# Designing a minibinder against a WxL domain protein

The surface this binder covers, on a WxL domain-containing protein from Lactobacillales, is mostly loop. A stretch rich in proline and glutamate runs beside a small patch of valines and glycines. The binder is a helical protein of 91 residues that meets this surface with its second and third helices.

Target sequence: MLRKNLSIALVATTVLGMGATTRMASAVEYNGATNATTDVQAEIKLPDSTEIEIPPVDPENPVPPEIETNPDLGDGLAINYVSDLNFGTADFNQTAGQTLVANPDSVGGVEFPNMVTITDIRNEDTRNGWELTVTQDADLFSGGIIKMNPTVNQANTNGVTAATQLSLNNQAQRFASANNSNPGQAGTTSIGMGEVSLEIPAGTGVGSYDSTLTWNLVDGPVAPPV

Starting binder: GRPLTAEDFRLLRRLERELEEAEREYEEVRRRIDPESEAGKRLEVRFNYLKHILRKFEEYVRLYGADHFEKVFNKNLAAFREALEEARAAL

Predicted complex (target, then binder):
């Protein structure tokens, strides 16, 4: 009398009811009674850009959540955020040069340092360094020199190096780079611009002046091993 | 980062209670103020920022220590209370 044994059968194998049996579409490899090999699989997916947490440059002034970040993470190497620079106002001075310091960045009256944020979350096979450059697209006025002192928070472990002292011009200047091909160096890094200054020569005419900066992020090894 | 201590968790609970009080005060004014006014916008940003800071407690204490975090939180609690007083004056 055959009441239920089928499941069973197999037992070994497969079937039924519970399909349980067994044949649960397994990739298991059996090596005799006491040894087996099984598969393991995992995937790590690219996050939504809004899930990227923007680290502070200054821990006393965390980045406000209301900042507008780049929605495009590309293939896992991207510029998330760049501060606009605002030097405010100077009075006309015929006889002496002046230096303005850029205002801090702000949202709704909450201030934080001017900065650039870079994400590099590429897998170890493709994460192979990057370079970030800045170009001032046009002079503000004759003799108007913008200077930066880039910095990286010392808690950063993502292999990022800030440049030292920049004077901006119409040639691309290295702002920061990464040597980040080691395990555990995937992540998001904020690089401060430092104190950003604008030199204004004596006799610079009255007016409103503006320009643009072009930030360019290039994949790949930046420098040979040191 | 260092592990969090029992003292760190006691600090967290104290600051959470301060945030709860701030939230009650915020909600009292928020229901009455024009949300598009300058004072209303500043109040909302300051309250959201205070919440944001406290959500970072574990991360920042591990990296920078509890005294540093408490100083940052208290600075921003004071800024929130200034925004709150401005908003009350605008009602």
């Amino acid at each position: 009398m055959l009441r239920k044994n089928l499941s069973i059968a197999l037992v070994a194998t497969t079937v039924l009811g519970m399909g349980a049996t067994t044949r649960m579409a397994s990739a298991v490899e059996y090596n005799g009674a006491t040894n087996a090999t099984t598969d393991v699989q995992a995937e790590i997916k690219l996050p939504d850009s809004t899930e990227i947490e923007i680290p502070p440059v200054d821990p006393e002034n965390p980045v406000p959540p209301e900042i507008e970040t780049n929605p495009d993470l590309g293939d896992g190497l991207a510029i998330n955020y760049v501060s606009d620079l605002n030097f405010g106002t100077a009075d006309f001075n015929q006889t002496a040069g002046q230096t303005l310091v850029a205002n801090p960045d702000s949202v709704g009256g909450v201030e934080f340092p001017n900065m650039v944020t870079i994400t590099d979350i590429r897998n170890e096979d493709t994460r192979n360094g990057w370079e970030l450059t800045v170009t001032q697209d046009a002079d503000l006025f004759s003799g108007g020199i913008i200077k930066m002192n880039p910095t990286v928070n010392q808690a950063n472990t993502n292999g990022v190096t800030a440049a030292t002292q920049l004077s901006l011009n119409n040639q691309a200047q290295r702002f920061a780079s990464a040597n980040n091909s080691n395990p555990g160096q995937a992540g998001t890094t904020s690089i401060g611009m430092g104190e950003v200054s604008l030199e204004i020569p004596a006799g610079t005419g009255v007016g409103s002046y503006d320009s643009t900066l072009t930030w360019n992020l290039v994949d790949g090894p930046v420098a040979p091993p040191v | 980062g260092r592990p969090l201590t029992a003292e760190d968790f006691r600090l967290l609970r104290r600051l959470e209670r301060e945030l709860e009080e701030a939230e009650r005060e915020y909600e009292e004014v928020r229901r009455r103020i024009d949300p598009e006014s300058e004072a209303g916008k500043r109040l909302e940003v300051r309250f959201n920022y205070l919440k944001h800071i406290l959500r970072k407690f574990e991360e920042y204490v591990r990296l920078y220590g509890a005294d540093h975090f408490e100083k940052v939180f208290n600075k921003n609690l004071a800024a929130f209370r200034e925004a709150l007083e401005e908003a009350r004056a605008a009602l």

Every structure and binding effect described here is inferred by computation, and none is measured. At each step, a script makes one mutation in the working design, the best binder so far, and the result is compared with that design. Mutations always refer to the binder.

Step 1. L63Q is predicted to be tolerated, with the ranking about the same. The leucine, on helix 2, rests against target A155, which glutamine only grazes. Binder K56 also stops packing against target E53. Neither contact seems to matter much, and the working design keeps its leucine.

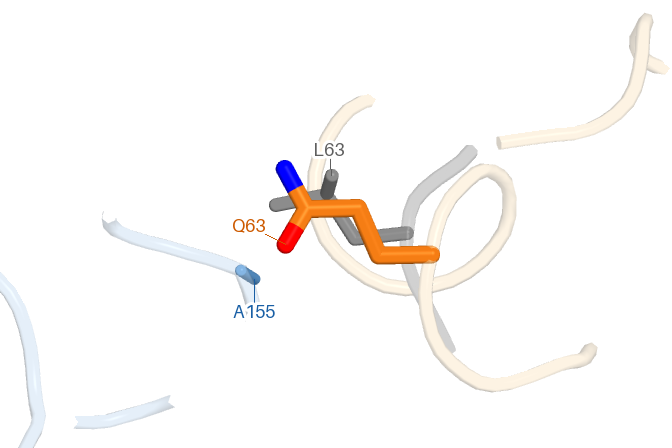
L63Q beside target A155, with the old side chain in gray, the new one in orange and the target in blue. Only one of the repeated predictions is pictured each time, with dashes for its possible hydrogen bonds; the text counts only contacts that most of the models share.

Step 2. V45F is expected to give a stronger binder. Valine at this helix 2 position reaches only target G108, whereas phenylalanine spreads over P64, E66, V107, G108 and V110. Covering this largely nonpolar patch probably outweighs the losses nearby: binder R46 gives up its hydrogen bond to the target's G109 backbone and its packing against V110, and binder N48 loses its hydrogen bond to target E66. V45F joins the working design.

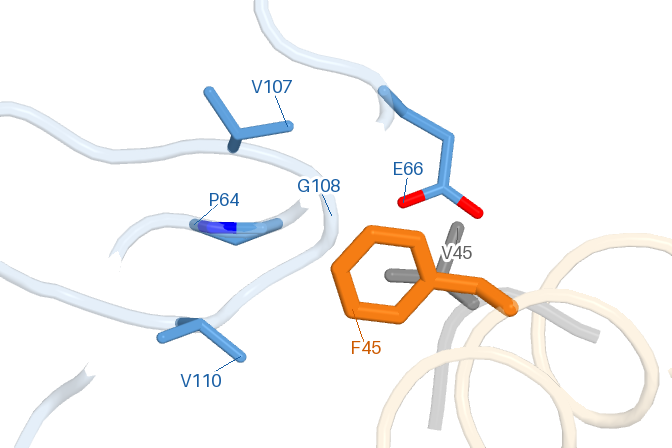
V45F with target P64, E66, V107, G108 and V110.

Step 3. I53V ranks worse and is dropped. Both side chains, on helix 2, only brush target P62, so the contacts do not explain the difference. The missing methyl group may help support neighboring binder residues.

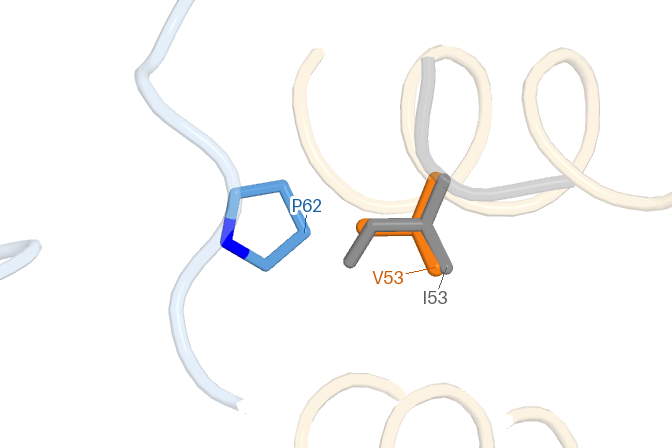
I53V next to target P62.

Step 4. With Y60K, the modelled interaction gets far weaker. The helix 2 tyrosine lies against target P59 and P62, while the lysine variant cannot be placed on the target reliably. Aromatic rings stack well on prolines, and a flexible, charged chain is probably a poor substitute. Tyrosine stays.

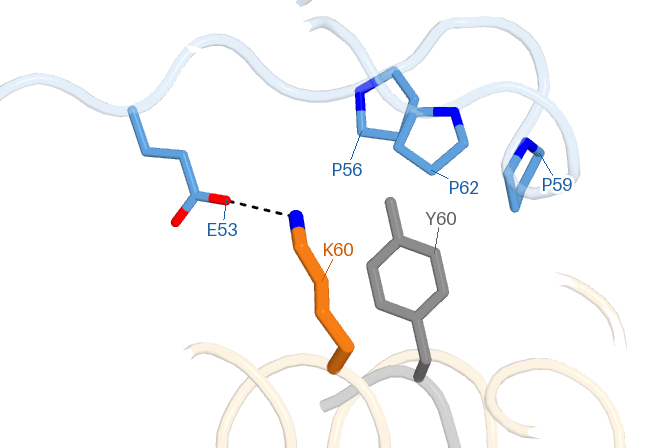
Y60K among target E53, P56, P59 and P62.

Step 5. F45A is predicted to be severely damaging. It cuts the ring that spans the target from P64 to V110 down to a methyl group, and no dependable binding arrangement emerges. Alanine is presumably too small to cover the patch, so F45 remains.

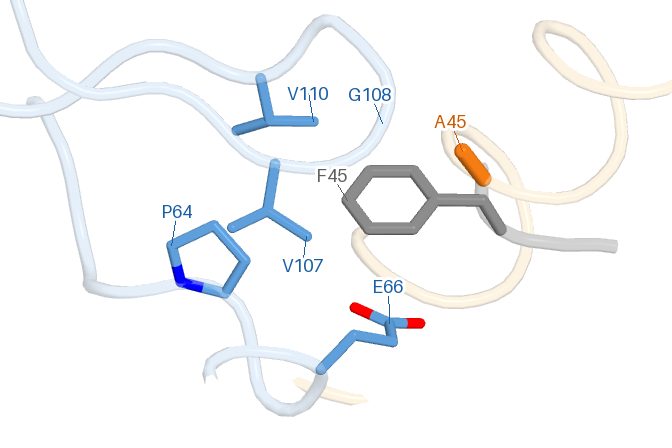
F45A facing target P64, E66, V107, G108 and V110.

Step 6. R46A is expected to make a weaker binder and is not kept. In the working design, this helix 2 arginine only skims target G108, G109 and V110. Alanine makes no lasting contact, although binder R55 gains a salt bridge to target E53. The arginine may contribute more than its light touch suggests, perhaps through attraction to the acidic surface.

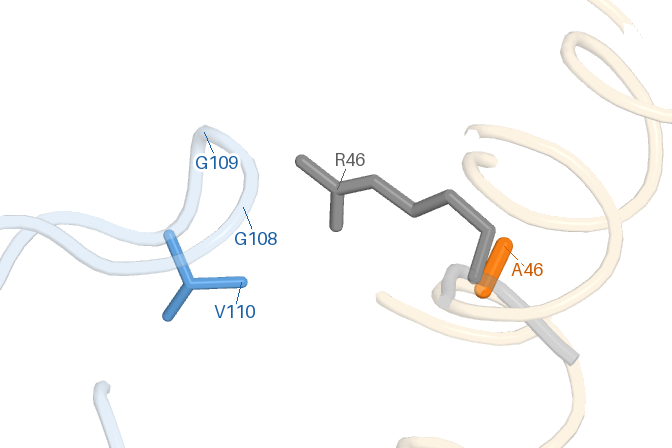
R46A near target G108, G109 and V110.

Step 7. F45M ranks worse. Methionine still lies against target E66, V107 and G108, but no longer against P64 or V110. Binder R46 regains its hydrogen bond to the target's G109 backbone, while binder Y64 loses one to target N153. A slender hydrophobic chain seems to replace only part of a flat ring, and phenylalanine is retained.

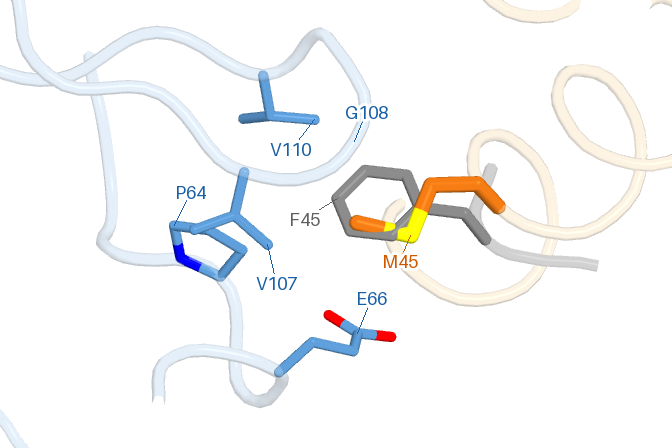
F45M with target P64, E66, V107, G108 and V110.

Step 8. Y49R makes the modelled interaction much weaker. This helix 2 tyrosine hydrogen-bonds to the backbone of target P62 and nestles against P62, P64 and V110. With arginine, the binder's placement becomes uncertain, plausibly because a charged group suits these nonpolar neighbors poorly. The mutation is discarded.

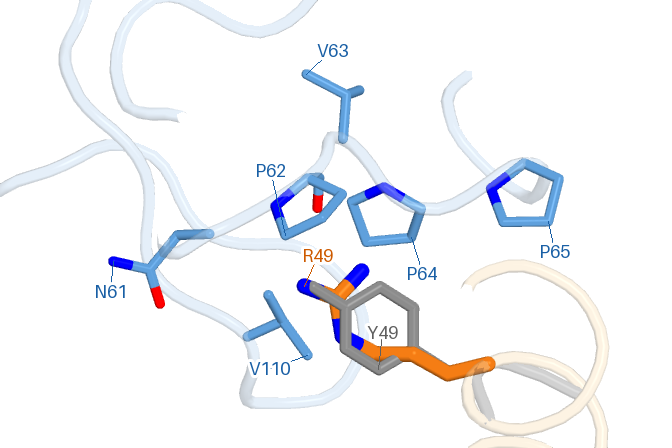
Y49R, overlaid on the earlier design's pose, with target N61, P62, V63, P64, P65 and V110.

Step 9. K75Q ranks far worse. From helix 3, lysine donates hydrogen bonds to the backbone of target E60 and to N61. Glutamine can also donate such bonds, yet this variant yields no trustworthy complex. Lysine's reach, its positive charge or both may be needed, and it stays.

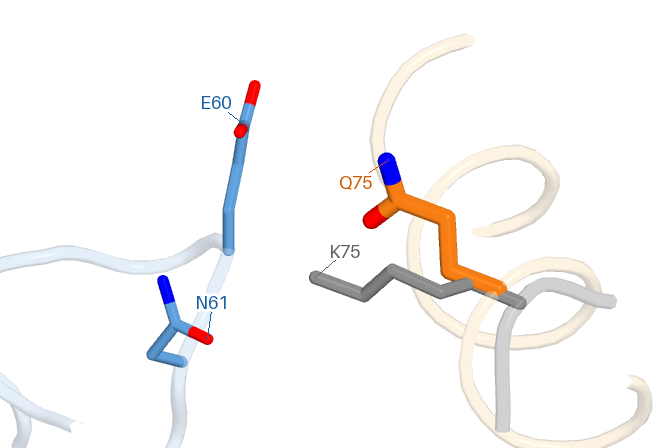
K75Q beside target E60 and N61.

Step 10. R46H is predicted to be highly damaging and is set aside. Arginine's glancing contacts with target G108, G109 and V110 give way to a model with no clear docking position. As with alanine, removing arginine is costly, but these contacts cannot explain why histidine fares so much worse.

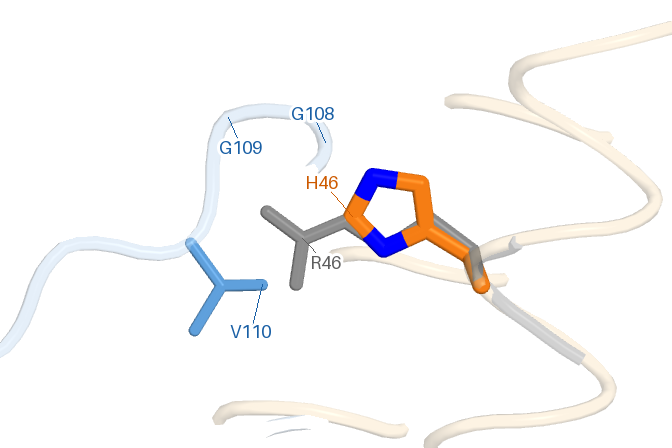
R46H alongside target G108, G109 and V110.

Step 11. H68F is expected to produce a much stronger binder. On helix 3, phenylalanine sits against target P59 and E60, just as histidine does, but its less polar ring may suit the proline better. The neighbors also adjust. Binder Y60 gains a hydrogen bond to the target's P59 backbone, binder K56 takes over from Y60 in packing against target P62, and binder V72 leaves target E60. The working design now carries V45F/H68F.

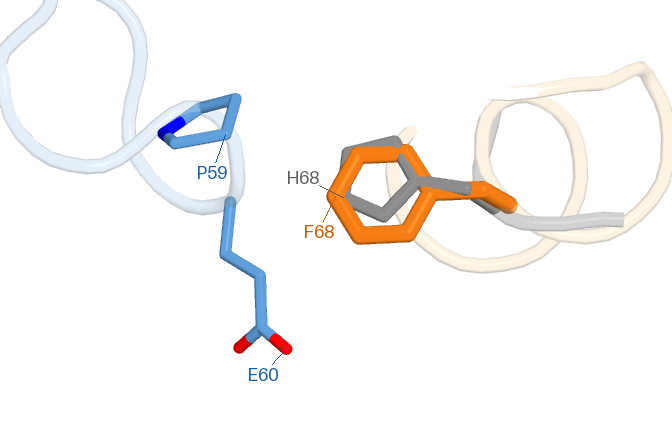
H68F against target P59 and E60.

Step 12. F45N ranks far worse, so the ring is kept. Of the target patch that phenylalanine covers, asparagine holds on to G108 alone. A short polar side chain probably leaves the nearby proline and valines exposed.

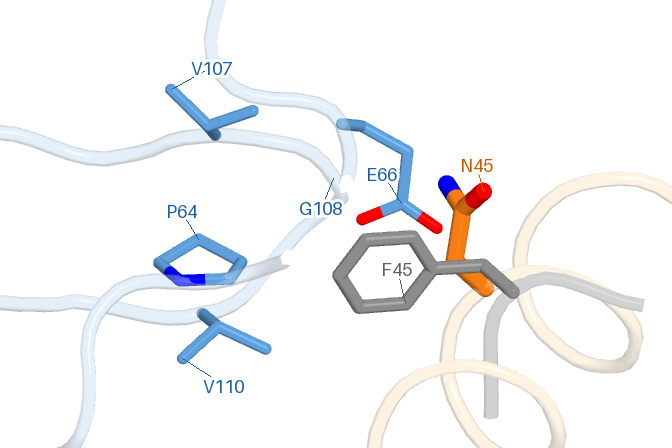
F45N among target P64, E66, V107, G108 and V110.

Step 13. N48R leaves the modelled interaction about as strong as before. The helix 2 asparagine hardly reaches target E66, while arginine forms a salt bridge with it, and binder V72 returns to target E60. The new ion pair may only repay the cost of shedding water and fixing a long side chain in place. It is not adopted.

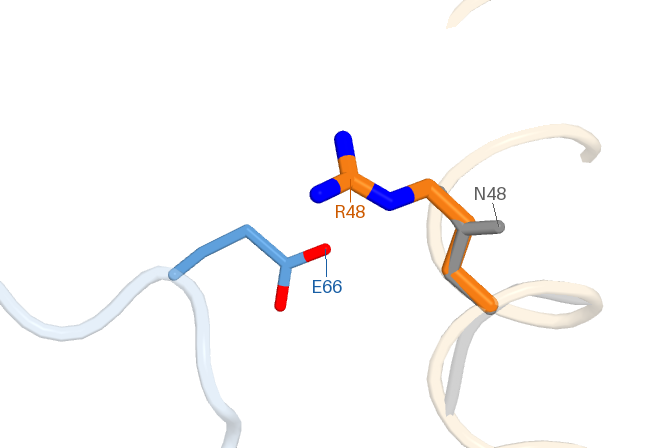
N48R next to target E66.

Step 14. Y49F is predicted to be tolerated, with no real gain, so tyrosine remains. The ring still covers target P62, P64 and V110, but the hydrogen bond to the P62 backbone disappears. Binder H52 also loses its bond to the target's V63 backbone, and binder K56 its packing against target P62. In exchange, binder R46, I53 and V72 engage target G109, P62 and E60, respectively. Together with Y49R, this suggests that the ring matters more than the hydroxyl.

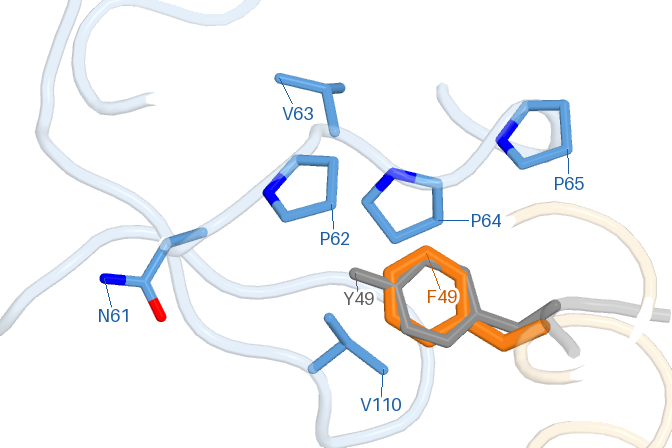
Y49F with target N61, P62, V63, P64, P65 and V110.

Step 15. With F45E, the binder is expected to be weaker, and the mutation is dropped. Glutamate packs only against target G108, and binder K75 loses its hydrogen bond to target N61. Lost nonpolar coverage is again the likely cause, though the contacts do not show why glutamate costs less than asparagine.

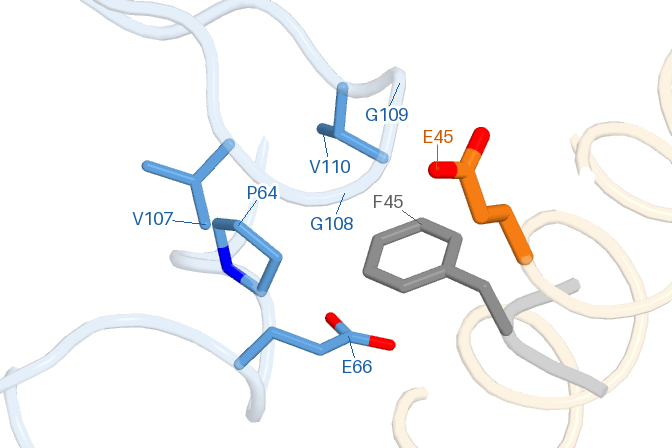
F45E facing target P64, E66, V107, G108, G109 and V110.

Step 16. N76Y ranks about level with the working design. The helix 3 asparagine has no consistent partner on the target, whereas tyrosine reaches far enough to hydrogen-bond with N61. Binder V72 gains packing against target E60, but binder K75 loses its bond to that residue's backbone. The changes may cancel, and asparagine stays.

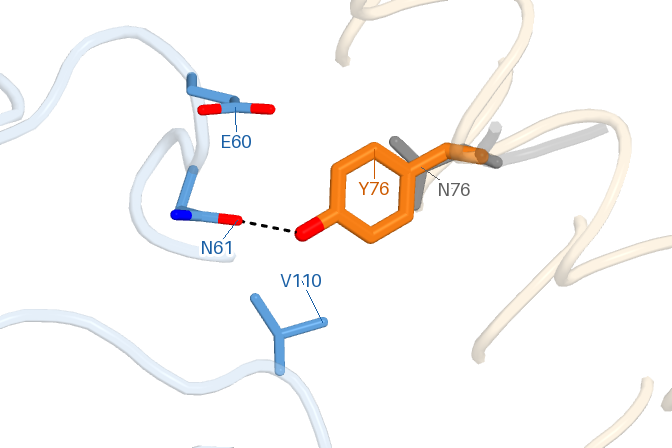
N76Y near target E60, N61 and V110.

Step 17. K56Q makes little difference to the modelled interaction. On helix 2, lysine forms a salt bridge with target E53 and leans on P62, while glutamine only grazes both. That charge pair appears dispensable, but with nothing gained the working design keeps lysine.

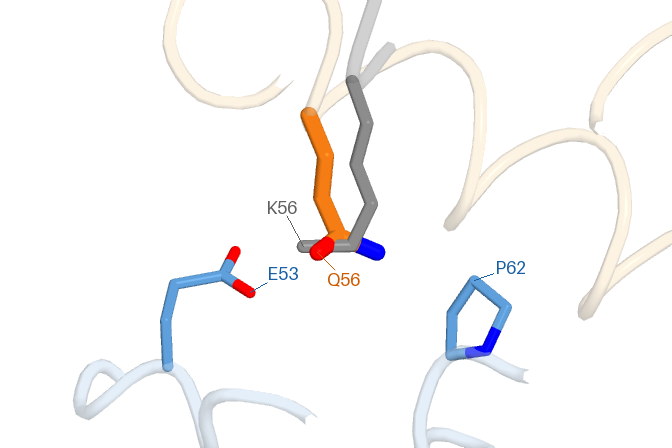
K56Q with target E53 and P62.

Step 18. L77K is predicted to be neutral and is not carried forward. Neither side chain at this helix 3 position stays in touch with the target, which probably explains the indifference. Binder Y64 loses its packing against target A155 at no evident cost.

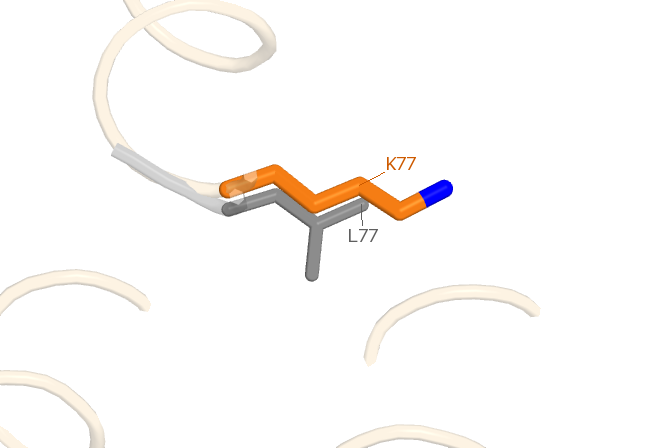
L77K, with no target residue close enough to draw.

The best design overall is V45F/H68F. It ranks far better than the starting binder, and its interface is predicted with confidence.

Final binder: GRPLTAEDFRLLRRLERELEEAEREYEEVRRRIDPESEAGKRLEFRFNYLKHILRKFEEYVRLYGADFFEKVFNKNLAAFREALEEARAAL

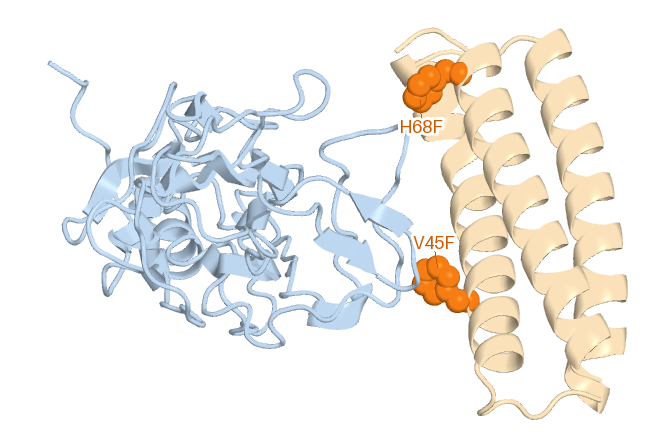
The final complex, with the target in pale blue, the binder in pale orange and the V45F/H68F side chains as orange spheres.

What the predictions favor on this target is aromatic rings laid over its prolines and valines. Binder position 45 does best with phenylalanine, which spans target P64 and the V107 to V110 patch. Position 49 accepts tyrosine or phenylalanine against target P62, P64 and V110. Around target P59, the models prefer tyrosine to lysine at binder position 60, and phenylalanine to histidine at 68.

Among polar residues, the predictions favor keeping binder K75, which bonds to target E60 and N61, and binder R46, whose role is less clear. Binder H52, Y64 and V72 also line the final interface, but their preferences are untested. Adding a salt bridge at binder position 48 or removing one at 56 changes little, so the target's glutamates alone are a poor guide to design. The changes to avoid, in these models, are trimming binder I53, replacing R46 or K75 with the shorter side chains tried here, and trading an interface ring for something small, flexible or charged.